The target was an HPr family phosphocarrier protein from a Rhodobiaceae bacterium.

Target sequence: MKIMNEKILTELEIINEKGLHARASKKLVECANLFESDIKIGMIYNNEDQDVSCREIMDLMMLGANYGKKVRLSIVGPDARRAFKAIKELFNNQFYE

Starting minibinder sequence: ESELEKQFRRVLKKFDPEVQEVFEEIYRAFSKAGADKELRLFLEAAAEAAEIIDDPEEFIKSVERYVRRQIVDDEAYEEALEER

Predicted starting complex, target first:
Amino acid sequence: MKIMNEKILTELEIINEKGLHARASKKLVECANLFESDIKIGMIYNNEDQDVSCREIMDLMMLGANYGKKVRLSIVGPDARRAFKAIKELFNNQFYE
Amino acid sequence: ESELEKQFRRVLKKFDPEVQEVFEEIYRAFSKAGADKELRLFLEAAAEAAEIIDDPEEFIKSVERYVRRQIVDDEAYEEALEER
């Protein structure tokens, strides 16, 4: 049995004006779906057990990740580094909105 | 009629009758739990997401998964399902 997992735990800032609203959340879901890693996100203030999957649009929208807030990003899996680079680019470019 | 109830009815109009029953169960569960603010935010998010999601059946399943995981009192949620 082969297990080739990486774990990335980091912090990102919400710099787009509308935060994780419908379009931004959909783009994050689409990005997350390109990878096999388990990708979770949560408010930095919450316990990690409240983090939600980046593949669930309703959970993302209800997270309260508004402009100026910081979020915890957790990625575990064989393509975690590639997933992180893609997600960080999405955040840094304000979800291309 | 409260503003929350008006918002709820506007969201309901976006969906077929079978889906509306699921949303009514959600409404009752949130109201029973006293989570009116969370319900308002949920309805706003659901209405917004409905405008952009390509697959309505997958959207409804996402809504159901969210409700099951999150903020409704287990007892209130189970009671709402029984009224179906």

All structures were computed, and each binding change reflects how a predictive model scored the variant's interface, not a measurement.

## Step 1

The binder substitutions E48→V/A49→I were predicted to destabilize the complex severely. In the binder's third helix, E48 had rested against target A22 and M61, while A49 grazed target A22, I57, M58 and M61. The variant could not be placed reliably and was discarded. Two β-branched side chains may have crowded this closely fitting stretch.

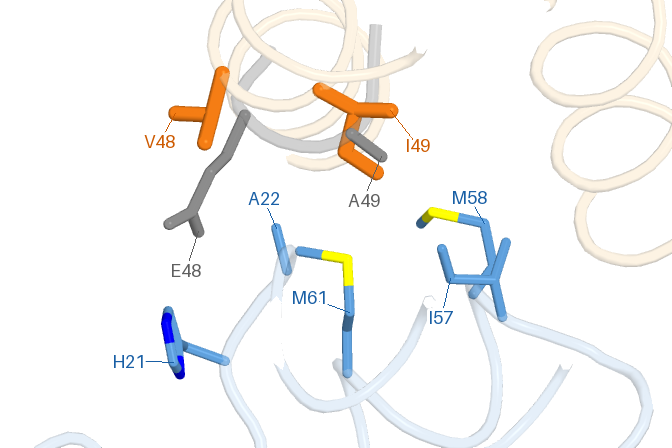
A49→I and E48→V near target H21, A22, I57, M58 and M61, with old side chains gray, new ones orange and target residues blue. Only one of the repeated predictions is pictured each time, with dashes for its possible hydrogen bonds; a bond that most other predictions lack is treated as absent in the text.

## Step 2

E38→K/I53→L was predicted to be neutral. Binder residue 38 only brushed target M62 with either charge, suggesting a peripheral role. In the loop after helix 3, L53 kept the isoleucine's contact with target I57 and also reached target K26, without evident gain. Neither substitution was kept.

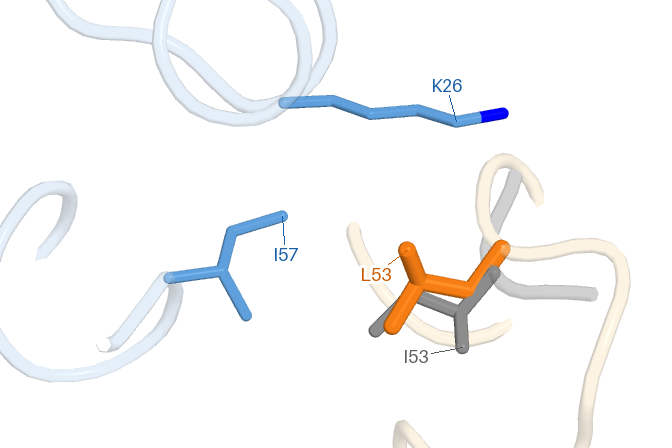
I53→L beside target K26 and I57.

## Step 3

A45→V/E57→R was expected to enhance affinity and became the working design. In binder helix 3, A45 had touched only target M61, whereas valine reached M58, M61 and M62. Binder E48 gained a hydrogen bond to the backbone of target A22, although binder F42 lost contact with target M62. Binder residue 57 made no lasting contact in either form, so fuller nonpolar packing against the methionines was the likelier, though untested, explanation.

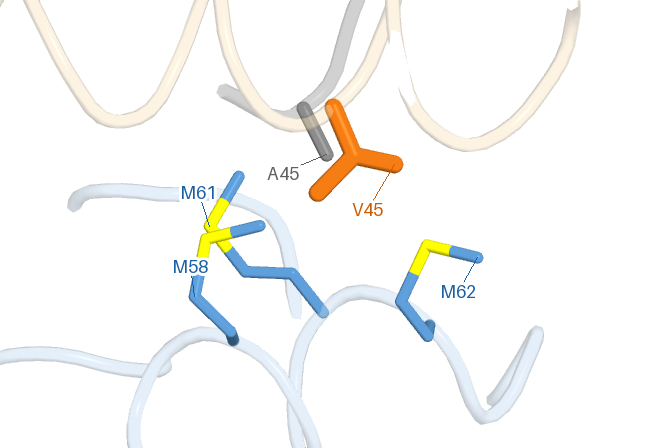
A45→V with target M58, M61 and M62.

## Step 4

E48→A/A49→G was predicted to bind far worse, leaving the working design unchanged. Binder E48 had hydrogen-bonded to the backbone of target A22, and both replaced residues had lain against target M61. No dependable binding mode emerged. Truncation removed polar and packing groups, and glycine may also have loosened the helix.

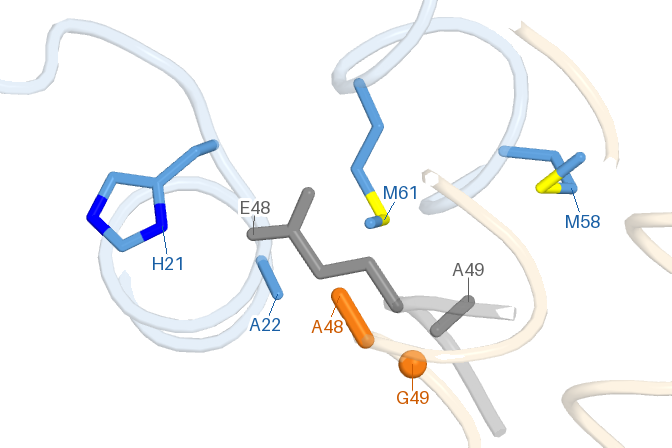
E48→A and A49→G near target H21, A22, M58 and M61.

## Step 5

By the score, S62→E/R69→W was greatly inferior, and it was dropped. In binder helix 4, S62 had lightly touched target I57 and M58; glutamate there put a negative charge close to target E56. Binder R69 had formed salt bridges with target E56 and D59, but tryptophan held no stable contact. Both changes plausibly suited this acidic patch poorly.

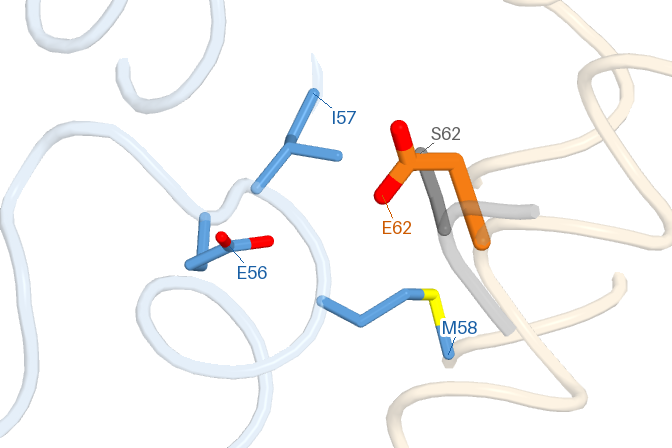
S62→E beside target E56, I57 and M58.

## Step 6

A49→P/Y66→F was expected to reduce affinity sharply and was rejected. Binder A49 had contacted target M61, and binder Y66 had covered target M58, D59 and M62. The variant's placement was uncertain. Proline, which lacks a backbone amide hydrogen, may have distorted helix 3, so the loss of the tyrosine hydroxyl could not be judged separately.

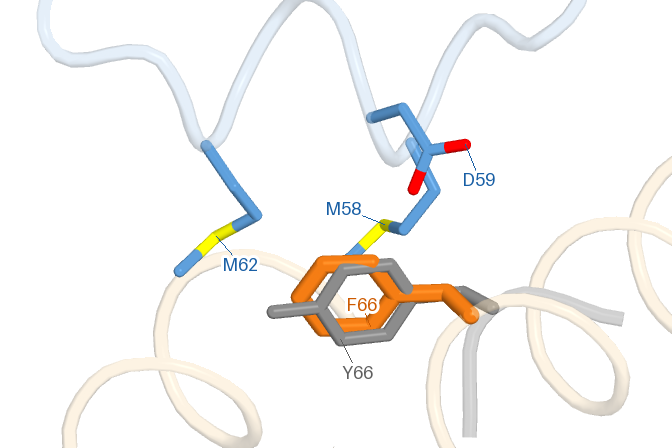
Y66→F with target M58, D59 and M62.

## Step 7

L41→F/E48→M was predicted to be strongly deleterious and was not retained. Binder L41 had sat against target M62, and binder E48 against target A22 and M61. Methionine could not reproduce the glutamate's hydrogen bond to the target backbone, and phenylalanine added bulk. Without a trustworthy complex, neither could be singled out.

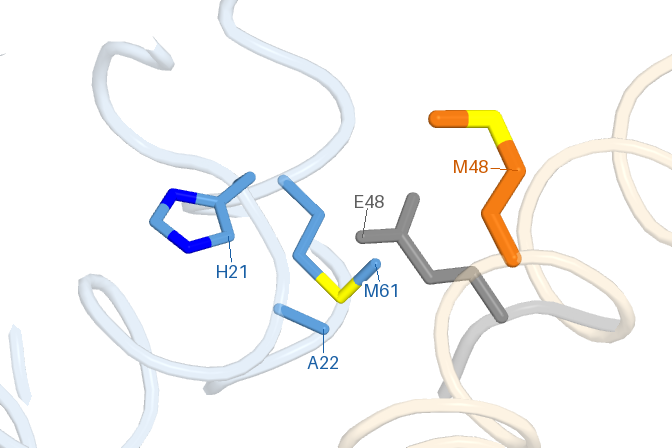
E48→M near target H21, A22 and M61.

## Step 8

For A46→Y/Y66→L, much weaker binding was predicted, and the working design stood. Binder A46 had only skimmed target M58, so a tyrosine may have lacked room there. Leucine meanwhile replaced the binder ring that had spanned target M58, D59 and M62. The variant had no well-defined position on the target.

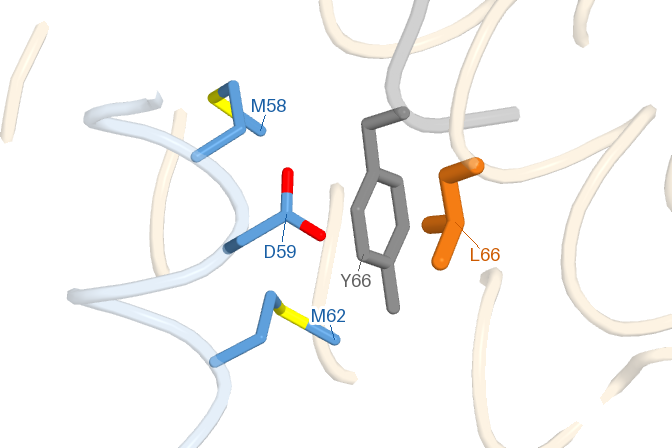
Y66→L near target M58, D59 and M62, with the variant superimposed on the earlier design's pose.

## Step 9

L41→F/S62→T/V63→A was far inferior by the score and was set aside. Binder F41 still met target M62, and binder T62 settled against target M58, but A63 lost the valine's contact with that methionine. Binder Y66 also left target M58, binder R65 lost its salt bridge to target E56, and binder E58 came near that same acidic residue. Helix 4 appeared to have shifted unfavorably, which new contacts from binder F42 and I53 did not offset.

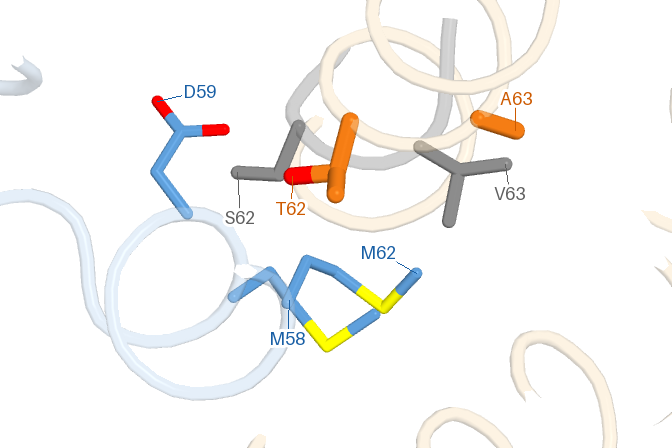
S62→T and V63→A near target M58, D59 and M62, with the old binder superimposed on the new pose.

## Step 10

L41→R/I53→L was predicted to stabilize the complex, and both substitutions were carried forward. Binder R41 preserved the leucine's packing on target M62 and added a hydrogen bond to the backbone of target M61, as suits a long aliphatic stem with a polar tip. Binder residue 53 exchanged a marginal contact with target I57 for packing on target A22 and K26. Among other shifts, binder F59 gained target I57 and binder V45 lost target M58. Because I53→L had belonged to a neutral pair in step 2, arginine seemed the likelier contributor, although the backgrounds differed.

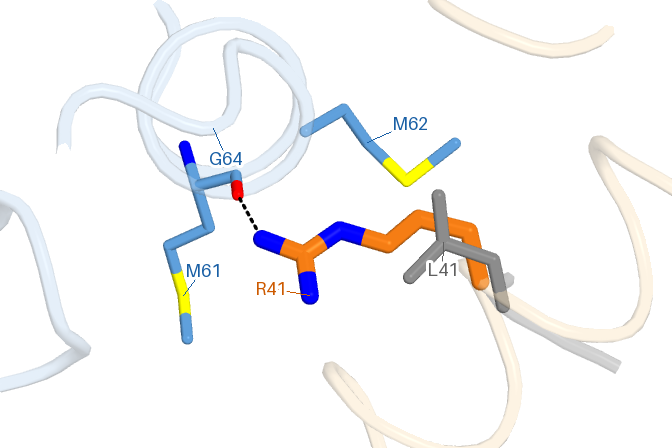
L41→R with target M61, M62 and G64.

## Step 11

A large loss of affinity was expected from E48→T/V63→Q, which was discarded. Binder E48 had contacted target H21, A22 and M61, while binder V63 had rested on target M58. The complex could not be modelled with confidence. Threonine may have offered too little reach, and glutamine introduced a polar group at a nonpolar contact.

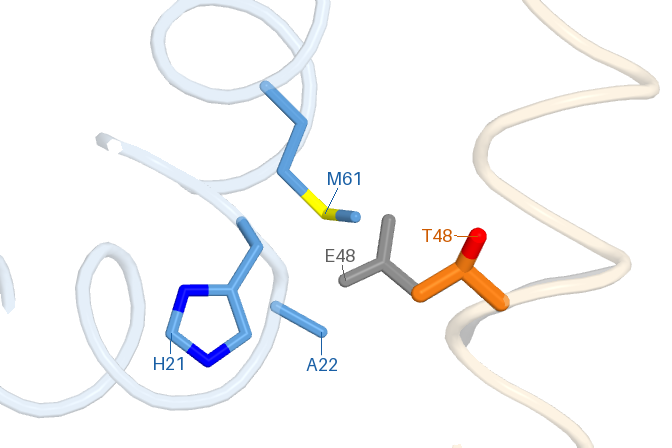
E48→T near target H21, A22 and M61, with the variant overlaid on the earlier design's pose.

## Step 12

E38→P/V45→I/I52→V was predicted to destabilize the complex markedly and was rejected. Binder P38 lost a faint contact with target M62, while binder I45 extended from target M61 to M58 and M62. Binder V52 kept target A22 but traded R23 for K26, forming a backbone hydrogen bond there. However, binder R41 lost its hydrogen bond to target M61, and binder F59 left target I57 and M58. The larger residue 45 or the helical proline may have disturbed the surrounding fit.

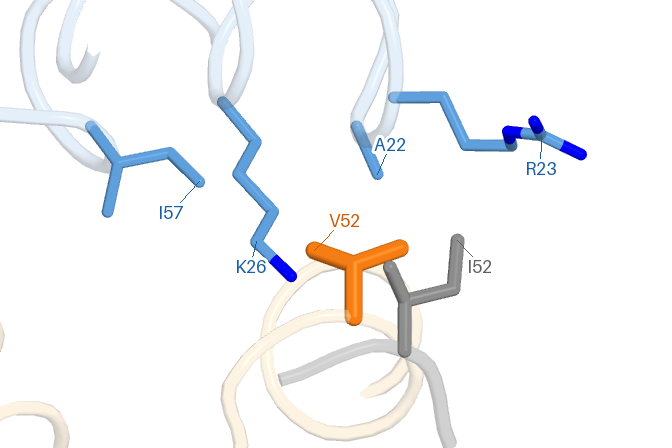
I52→V near target A22, R23, K26 and I57, with the old binder overlaid on the new pose.

## Step 13

E38→Q/F42→K/Y66→L was predicted to bind much worse and was not adopted. Binder E38 had been peripheral, but binder F42 and Y66 had both pressed on target M58, with Y66 also reaching target M62. No credible arrangement was found. Removing both rings, one in favor of a charge, probably undermined the hydrophobic center of the interface.

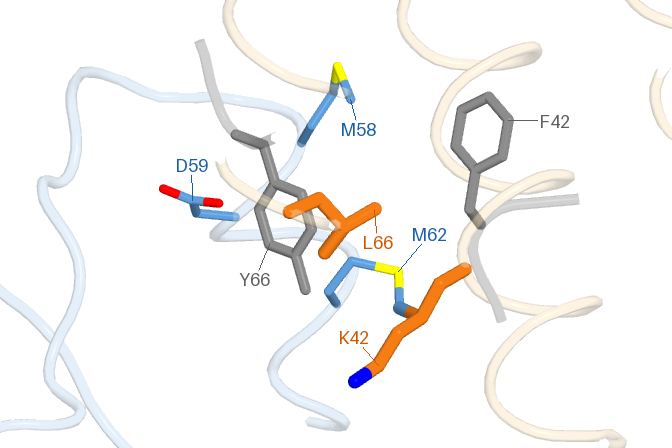
F42→K and Y66→L near target M58, D59 and M62.

## Step 14

L12→A/E25→A/I52→E was superior by the score and became the working design. Binder residues 12 and 25 had no persistent target contact before or after. Binder E52 retained the isoleucine's packing on target A22 and R23, and added hydrogen bonds to target H21 and the backbone of A22 and R23. Exposed amides at the start of a helix suit a carboxylate, which plausibly explained the gain. Binder E48 gave up its contacts with target A22, and binder S62 its packing on target M58.

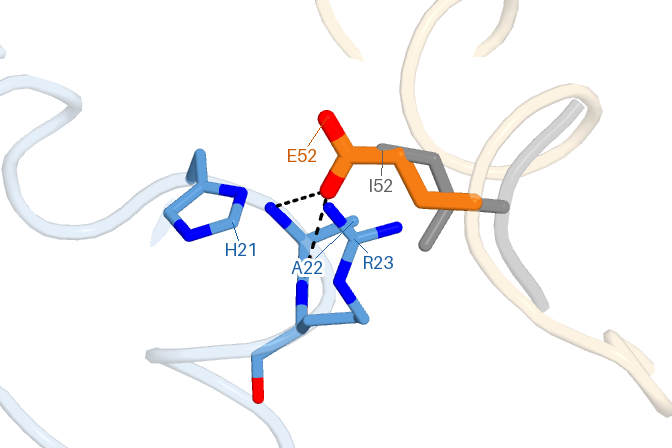
I52→E with target H21, A22 and R23.

## Step 15

D16→G/E48→S was expected to leave affinity essentially unchanged and was not kept. Binder loop residue 16 stayed clear of the target. Binder E48 had packed on target H21 and M61, whereas serine only grazed target A22 and M61. With binder E52 now bonding to the target backbone, the glutamate at 48 may have become dispensable.

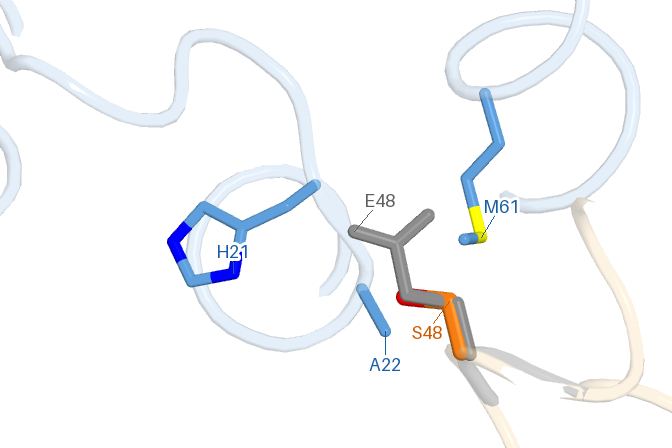
E48→S near target H21, A22 and M61.

## Step 16

F42→Y/E48→D was predicted to be highly deleterious and was discarded. Binder Y42 still lay against target M58. Binder D48 kept target M61, lost H21, and gained packing and a backbone hydrogen bond at target A22. These contacts did not explain the decline, although a buried hydroxyl or a carboxylate too near binder E52 might have contributed.

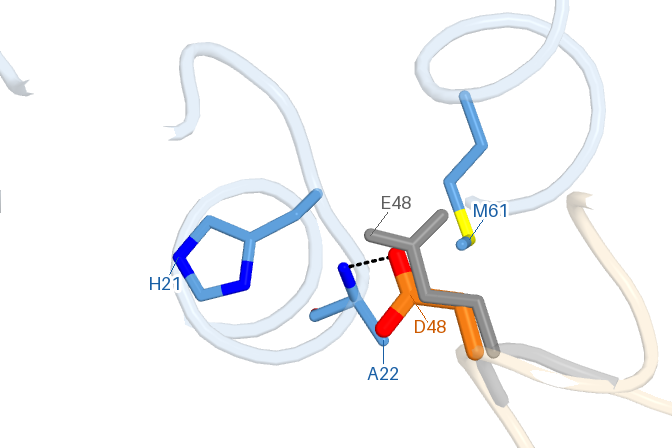
E48→D near target H21, A22 and M61.

## Final design

The best design was that of step 14, carrying L12→A/E25→A/L41→R/A45→V/I52→E/I53→L/E57→R. It had a confidently modelled interface and was predicted to bind far better than the starting design.

Final sequence: ESELEKQFRRVAKKFDPEVQEVFEAIYRAFSKAGADKELRRFLEVAAEAAEELDDPREFIKSVERYVRRQIVDDEAYEEALEER

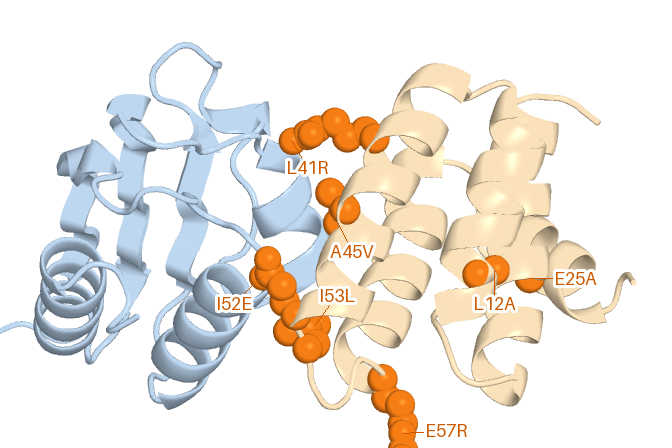
The whole final complex, with the target pale blue, the binder pale orange and side chains that differ from the start as orange spheres.

The predictions favored nonpolar packing over target I57, M58, M61 and M62, supplied by binder F42, V45, F59, V63 and Y66, with binder L53 against target A22 and K26. Around this center they favored polar partners: binder E52 for target H21 and the A22–R23 backbone, and binder R41 for the M61–M62 backbone. Target E56 and D59 were matched by binder R65 and R69, with the small, uncharged binder S62 hydrogen-bonding nearby.

The disfavored variants placed acid near target E56, lost a salt bridge, replaced binder F42, V63 or Y66, introduced helical proline or glycine, or enlarged binder A46 or A49. Glutamate was the safest residue at binder position 48, although serine was tolerated once E52 was present. Because substitutions were always combined, these preferences remained inferences about individual positions.